The binder, a nanobody, covers a largely helical surface of a putative type III secretion component from Bradyrhizobium. Leucines, a proline and several aromatic rings give this surface its hydrophobic character, with arginines and a glutamate among them. All structures and binding outcomes here are computed predictions, not measurements.

Target: MRGVMRKPDPSDDPPQHRSGPIVGSDQRDLLCALAYVYVACGQCRRALALLRLVVRARPDDVEAIRIMAYAHLANKDGAAALAAIDRLDDLDTNPASEAPLLLLRSHALRLEGQMADARRRFDQFVVARSHGGRE

Starting nanobody: EVQLLESGGGLVQPGGSLRLSCAASGFTSLFYYEYWVRQAPGKGPEWVSTIIGGLGASYYADSVKGRFTISRDNSKNTLYLQMNSLRAEDTAVYYCAKDDWVGPGPDMEYRGQGTLVTVSS

Computed backbone of the complex, before any changes:
């Protein structure tokens, strides 16, 4: 099992003609790792500043958007968390993301006071975990 | 590598109490959620309780709400399930699980070997 961030291939560096600063694979990995640490230390605003830089350069960076969603939840900003989760629903094709995205959405909805919707999403999370005879 | 070790199961009388522990070793991601699942003889798995790490939110199945409490000691990296007012229907093998989703690297789910709880006079 790993807990260390996987490094992308250096040949994946983006072209310089993109808007904003060029964010290569090593720079992207560093920014995401720093943002991750900032969230763990309660520095969600600093984390989000770094993550916005990554997402500006790489709008479909699923891992960065996952960290952003969690950072917004830790910052108790349910509305911003829901926006990030909506983007992940479109971008994150990993089947393993189904259950955690339902759980995070349920929590974000609770933060926003949308309790009926939060309960519906949580029930879906439970079904996803309970039908995991293939887990 | 993360490893989970459940303990605290055993034989207990109806109305009694047990505390299950799930000690985790190894590195885990910032975001994770942990849960307890139980499997009674001849039945499929049943979700019992979930806690979201770092956010402090906990959830319970209706069948155990008010009797069971999920908690975590971050300094010991250990998940607990306090089970009170035990009933014969609570007899099952209890498994802890941890789903590390957000963070660097591939998503990983970890599950222990289980601990048997028998509620019988």
């Amino acid at each position: 099992m790993r807990g260390v961030m996987r490094k992308p291939d250096p040949s994946d560096d983006p072209p310089q003609h993109r808007s904003g600063p060029i964010v290569g694979s090593d720079q992207r990995d560093l920014l995401c790792a720093l943002a991750y640490v900032y969230v763990a230390c309660g520095q969600c605003r600093r984390a989000l500043a770094l993550l916005r830089l990554v997402v500006r350069a790489r709008p479909d960076d699923v891992e960065a958007i996952r960290i952003m969603a969690y950072a917004h939840l830790a910052n108790k900003d349910g509305a911003a968390a829901l926006a990030a989760i909506d983007r992940l629903d479109d971008l994150d094709t990993n089947p393993a993301s189904e259950a955690p995205l339902l759980l995070l959405r349920s929590h974000a909805l609770r933060l926003e006071g949308q309790m009926a919707d939060a309960r519906r999403r949580f029930d879906q999370f439970v079904v996803a975990r309970s039908h995991g005879g293939r887990e | 590598e993360v490893q989970l070790l459940e303990s605290g199961g055993g034989l207990v009388q109806p109305g009694g109490s047990l505390r299950l522990s799930c000690a985790a070793s190894g590195f885990t991601s910032l975001f994770y959620y942990e849960y307890w699942v139980r499997q009674a003889p001849g039945k499929g798995p049943e979700w019992v309780s979930t806690i979201i790490g770092g956010l402090g939110a906990s959830y319970y199945a209706d069948s155990v709400k008010g009797r069971f409490t999920i908690s975590r000691d971050n300094s010991k990296n250990t998940l607990y399930l306090q089970m009170n007012s035990l009933r014969a229907e609570d007899t099952a093998v209890y498994y802890c699980a941890k789903d590390d989703w957000v963070g660097p690297g591939p998503d990983m789910e970890y599950r222990g070997q289980g601990t048997l709880v028998t509620v019988s006079s």

Numbering is sequential along each chain, with no antibody scheme. Each variant is made from, and compared with, the working design, the best one so far.

## Variant 1: G105Y

G105, in the binder's CDR3, has no lasting contact with the target. If the binder is edited by G105Y, it is predicted to bind about as strongly. The tyrosine finds no steady partner either, which probably explains the indifference, and the edit is not kept.

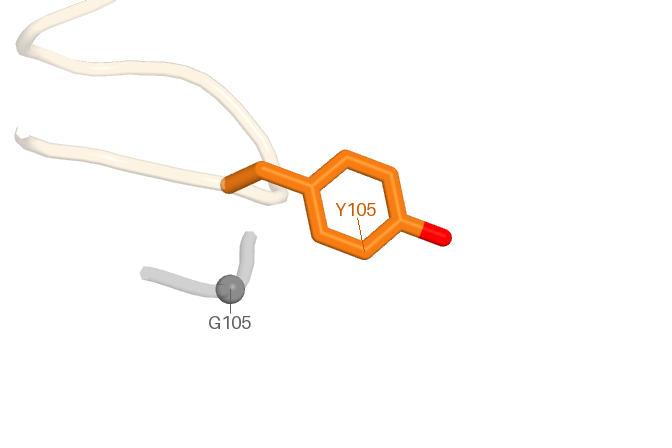
G105Y, with the old residue gray and the new orange; target residues, blue in close-ups, are too distant to appear here. Each close-up shows one of several predicted models, with close polar atoms joined by dashes; only those that persist from model to model count as bonds in the text.

## Variant 2: S58T, G103R, M108T

The binder's S58 in CDR2 and M108 in CDR3 make no steady contact, while G103 grazes target Y36 and E63. What these edits do, basically, is boost predicted binding, and all three enter the working design.

The pose shifts, R103 forms a salt bridge with target E63, and the T58 backbone hydrogen-bonds to target R110. T108 stays unengaged. Pairing opposite charges is an attractive explanation, but no edit is isolated.

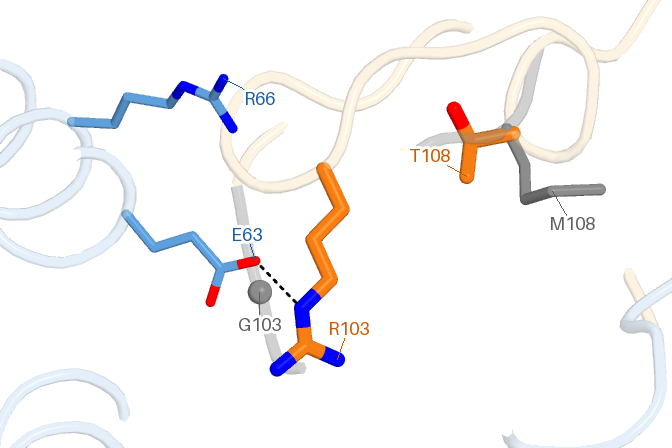
G103R and M108T, with target E63 and R66.

## Variant 3: Y33F, E109F

Y33 in CDR1 rests on target P100, L103 and F125, and E109 in CDR3 pairs with target R129. Grafting Y33F and E109F onto the working design loosens its predicted grip.

In a shifted pose, F33 still finds hydrophobic partners, but F109 merely lies against the arginine. Losing the salt bridge is a plausible cost, though the missing tyrosine hydroxyl may also matter.

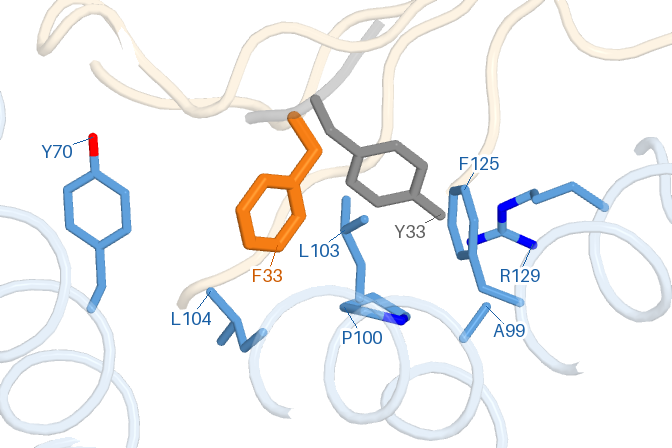
Y33F amid target Y70, P100, L103, L104 and F125.

## Variant 4: I52L, V102I

I52 in CDR2 contacts target L103 and H107. V102 in CDR3 touches target I67 and bonds through its backbone to target R66. With I52L and V102I, the modelled complex seems about as tightly bound.

Those contacts all survive, suggesting that both sites accept a similar aliphatic side chain. Neither edit is carried forward.

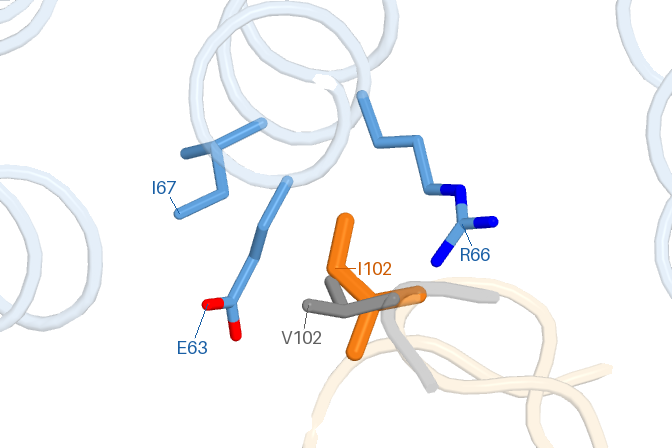
V102I beside target E63, R66 and I67.

## Variant 5: T50F, G53I, Y59N

In CDR2, T50 and Y59 both lean on target L103 and F122. Y59 also hydrogen-bonds to the target's R110 and H107 backbone, while the G53 backbone bonds to target Y70. The predicted binding outlook for these three edits is negative.

F50 and I53 preserve the old contacts, but N59 retains only target F122. Asparagine is probably too short to stand in for tyrosine, although the added bulk nearby could contribute.

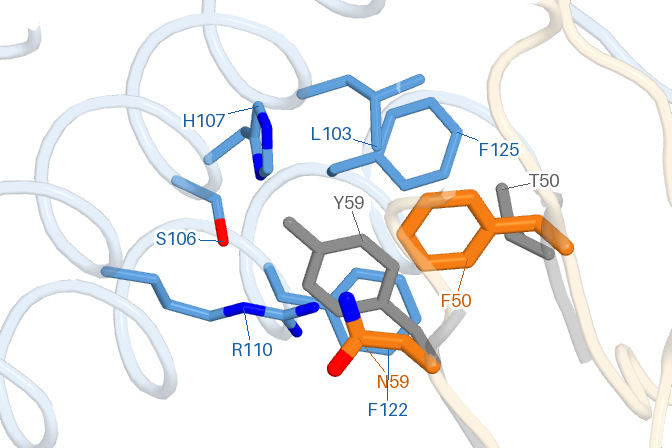
Y59N and T50F, with target L103, H107, R110 and F122.

## Variant 6: T50Q, Y59L, R103N

Binder T50 and Y59 share the target's L103 and F122 patch, and binder R103 pairs with target E63. If the binder takes these three edits, it is expected to bind far less strongly.

The pose moves, Q50 and L59 both lose target F122, leucine cannot supply the tyrosine's hydrogen bonds, and N103 has no stable partner. Weakening two separate regions at once may explain the size of the drop.

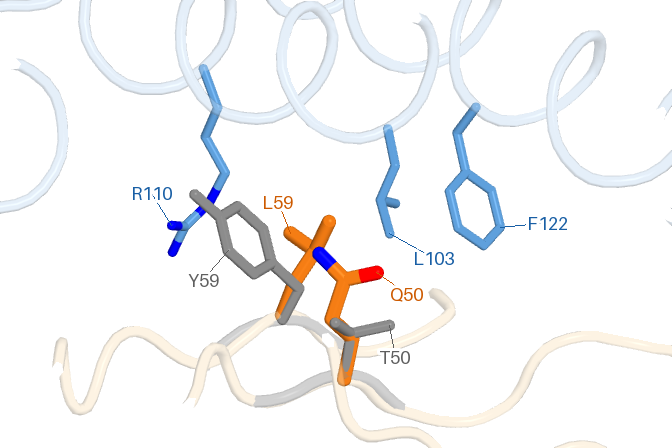
Y59L and T50Q, with target L103, R110 and F122.

## Variant 7: G53P

Binder G53 makes a backbone hydrogen bond to target Y70. Grafting G53P onto the working design leaves its predicted grip essentially unchanged.

Proline gives up that bond, while binder Y59 gains one to target H107. The bond to Y70 appears dispensable, or at least easily compensated. Glycine stays.

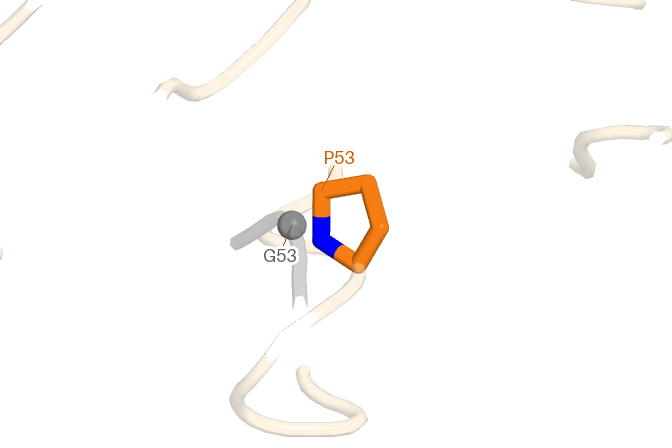
G53P, with no target residue near enough to draw.

## Variant 8: S29L, E109Y

S29 in CDR1 only brushes target Y36, whereas binder E109 holds a salt bridge to target R129. With S29L and E109Y, the modelled complex seems more loosely bound.

L29 has no steady contact, and Y109 scarcely reaches the arginine. As in variant 3, a neutral ring replaces the carboxylate, strengthening the suspicion that this charge pair matters.

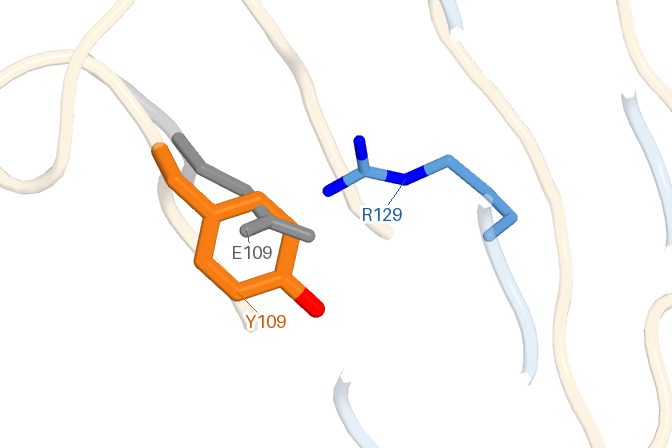
E109Y beside target R129.

## Variant 9: Y33L, Y35H, Y59L

Binder Y33 covers target P100, L103 and F125, while binder Y35 and Y59 hydrogen-bond to target R129 and R110, respectively. The computed outlook for replacing all three is strongly negative.

The binder resettles with H35 against target F125. L59 loses target R110, and even the unedited E109 loses its salt bridge. The smaller side chains keep some packing but apparently cannot sustain the polar network around the arginines.

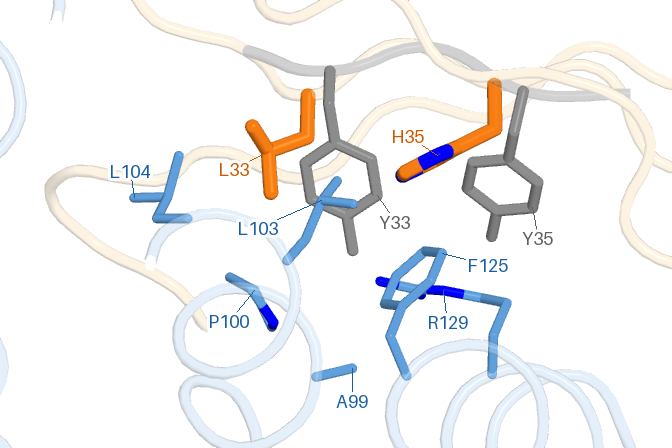
Y33L and Y35H, with target P100, L103, F125 and R129.

## Variant 10: T28I, L55N, G105A

L55 in CDR2 nestles against target Y70, L73 and A74. Binder T28 is unengaged, and G105 skims target A96. If edited at these three positions, the binder is predicted to bind less strongly.

I28 and A105 remain peripheral. In the shifted pose, N55 touches target G42 and bonds to the backbone of target A74. That is probably a poor exchange for leucine's hydrophobic packing.

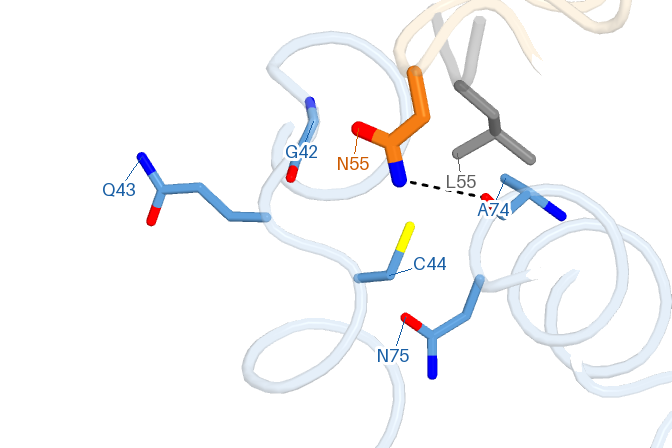
L55N, with target G42, A74 and N75.

## Variant 11: L30F

L30 in CDR1 sits on target Y36, V39 and A40, with a backbone hydrogen bond to Y36. What L30F does, basically, is leave predicted binding as it was.

The ring keeps everything except the V39 contact, so either hydrophobic side chain seems adequate. Leucine stays.

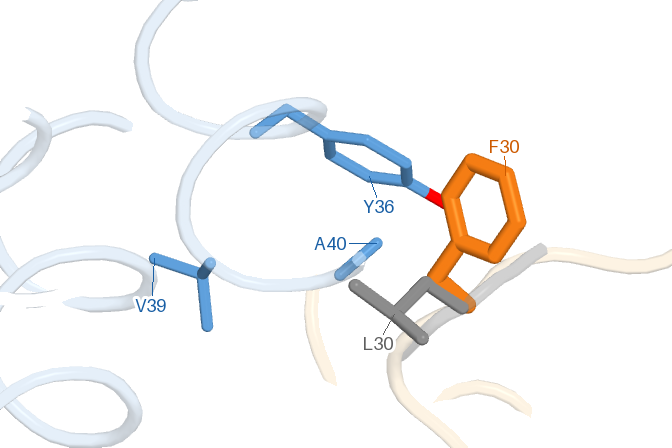
L30F, with target Y36, V39 and A40.

## Variant 12: S29R

Binder S29 lies at the fringe of the interface, near target Y36. Adding S29R to the working design leaves its modelled grip about the same.

Arginine makes only the same glancing contact and is not kept. This tolerance hints that E109Y was the costlier edit in variant 8.

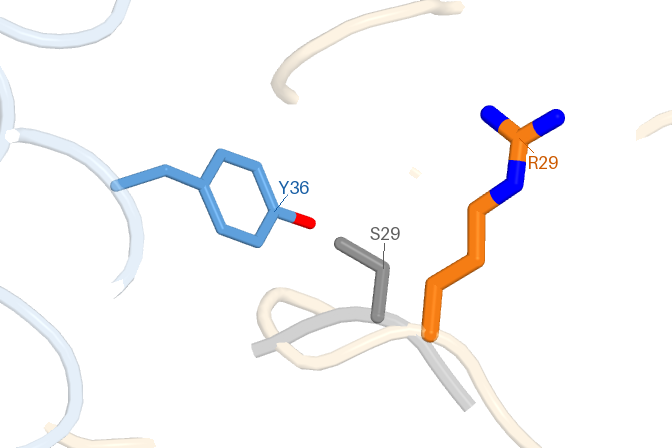
S29R near target Y36.

## Variant 13: A57N

A57 in CDR2 lies against target H107. With A57N, the computed complex seems more loosely bound.

Asparagine adds a hydrogen bond to that histidine, yet binder I52 loses target H107 and binder Y59 loses target L103. The larger polar group may disturb neighbouring packing by more than its new bond repays.

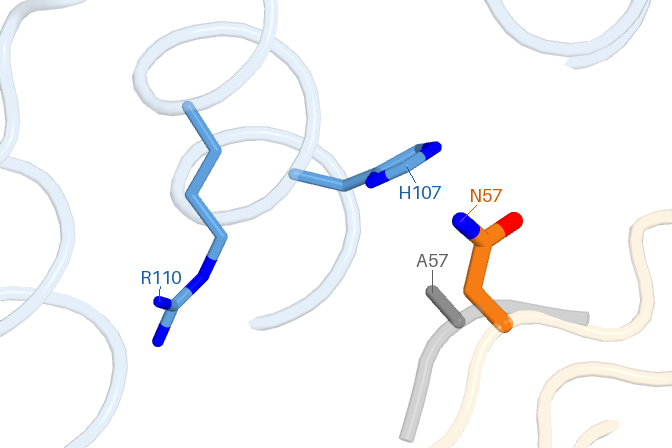
A57N, with target H107 and R110.

## Variant 14: P104R

P104 in CDR3 contacts target R66, A96 and S97, and its backbone bonds to target N94. The predicted binding outlook for P104R is positive, and it joins the working design.

The arginine itself barely reaches target R66. The pose changes, with binder Y32 engaging target Y70 and P100 as binder F31 withdraws from target Y36, V39 and Y70. The gain may come from this rearrangement, since the arginine's own contacts do not explain it.

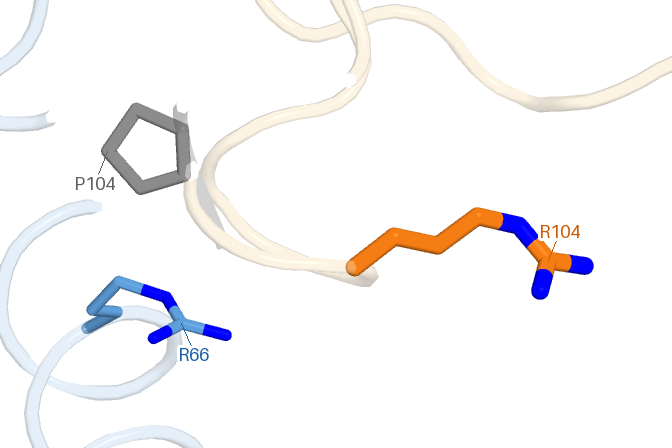
P104R near target R66.

## Variant 15: Y59E, V102D, R103V

Binder Y59 now hydrogen-bonds to target H107 and R110, V102 rests on target Y36, I67 and Y70, and R103 still pairs with target E63. If the binder receives these edits, it is expected to bind far less strongly.

The pose shifts and E59 gains a salt bridge to target R110, but V103 cannot pair with E63 and D102 all but loses contact. A carboxylate probably suits valine's hydrophobic site poorly, though the blame cannot be apportioned.

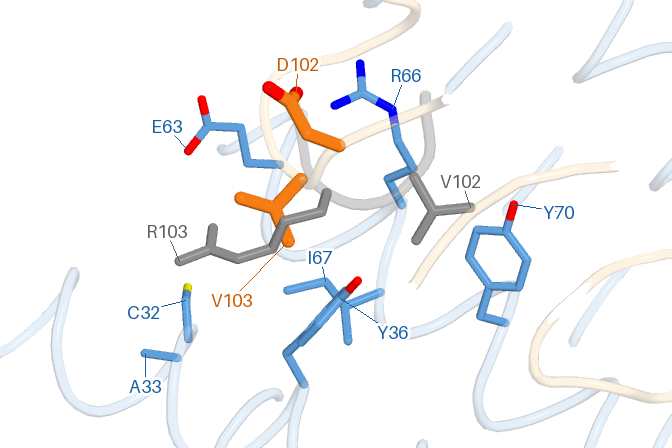
R103V and V102D, with target Y36, E63, R66, I67 and Y70.

## Variant 16: Y35M, T108N, E109D

Binder Y35 and E109 both engage target R129, while T108 has no steady partner. What these edits do is reduce predicted binding.

M35 still touches the arginine, D109 keeps the salt bridge and N108 stays free, so the local contacts offer little explanation. Retaining the charge alone does not seem to guarantee an equivalent fit.

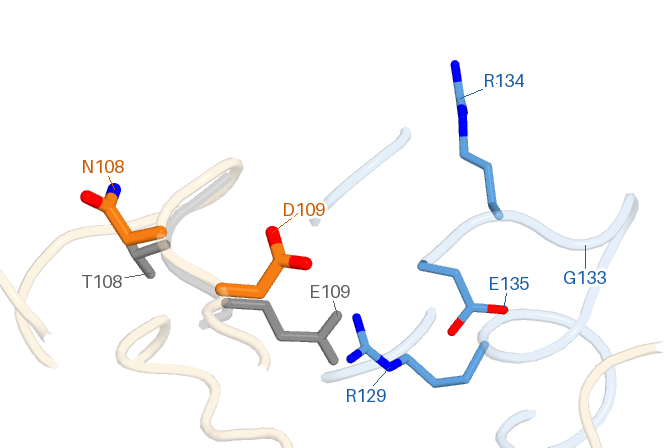
E109D and T108N, with target R129, G133, R134 and E135.

## Variant 17: L30I, Y59F, G105N

Binder L30 contacts target Y36 and A40, Y59 bonds to target H107 and R110, and G105 grazes target R66. Grafting the three edits onto the working design loosens its computed grip.

I30 keeps leucine's contacts and N105 remains marginal. F59 packs in the tyrosine's site without its hydrogen bonds, which suggests a role for the hydroxyl, although CDR1 contacts also rearrange.

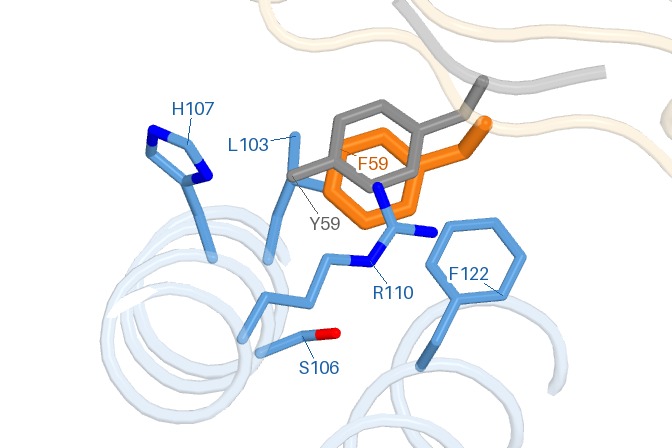
Y59F among target L103, S106, H107, R110 and F122.

## Variant 18: W101L, R104P

W101 in CDR3 spans the target's R66, S97, P100, L101 and L104, hydrogen-bonding to the first two. Binder R104 just brushes target R66. With W101L and R104P, the modelled complex seems more tightly bound, and both edits are kept.

In the new pose, binder L101 settles on target Y70, P100 and L104. The restored proline covers target A96, S97 and P100 and recovers its backbone bond to target N94, while binder F31 returns to the helix bearing target Y36. Only W101L separates this design from variant 2, which it outranks by way of variant 14. Leucine therefore appears to fit better than tryptophan, at least alongside P104.

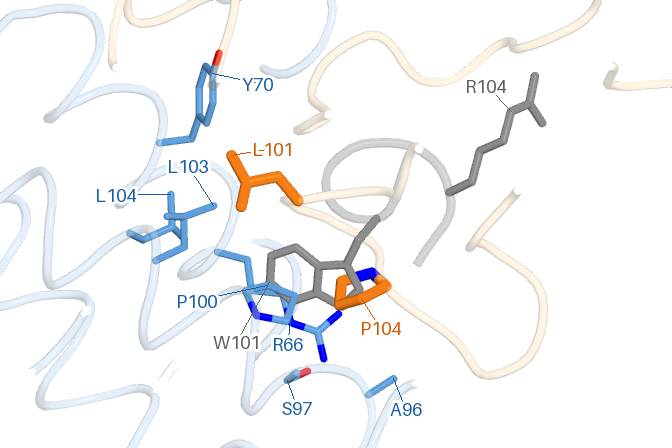
W101L and R104P, with target Y70, A96, S97, P100 and L104.

## The resulting design

Variant 18 is the best overall, with predicted binding far better than the start. It carries S58T, W101L, G103R and M108T.

Final nanobody: EVQLLESGGGLVQPGGSLRLSCAASGFTSLFYYEYWVRQAPGKGPEWVSTIIGGLGATYYADSVKGRFTISRDNSKNTLYLQMNSLRAEDTAVYYCAKDDLVRPGPDTEYRGQGTLVTVSS

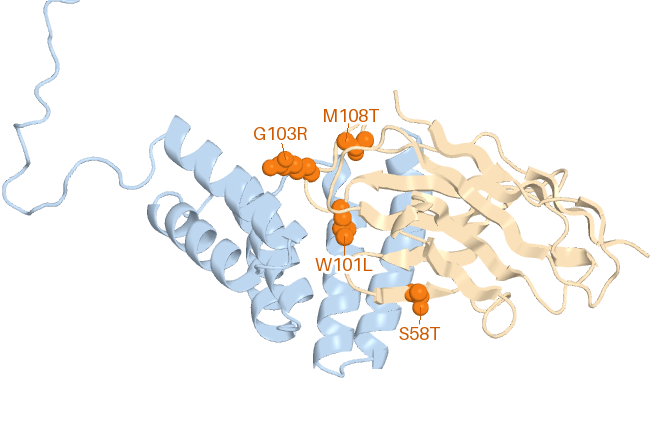
The final complex, with the target pale blue, the binder pale orange and side chains that differ from the start as orange spheres.

## What this target wants

The predictions favor hydrophobic packing supported by charge pairs. Binder L55, L101 and V102 surround target Y70 with aliphatic side chains, L30 and F31 cover target Y36 and A40, and Y33 and framework W47 meet the target's F125 and F122, respectively. Binder position 104 depends on context: arginine is preferred alongside W101, but the best design combines proline with L101.

For polar contacts, they favor arginine at binder 103 facing target E63, glutamate at 109 joining binder D99 on target R129, and tyrosine at 59, which both packs and hydrogen-bonds near target H107. Every variant replacing R103, E109 or Y59 fares worse, though always with other edits present.

The predictions argue against removing those charges, putting polar residues at binder 55 or 102, or replacing the small A57 with asparagine. Extra bulk at binder 29 or 105 brings no predicted gain, and a new hydrogen bond or salt bridge seems a poor bargain when existing packing is lost with it.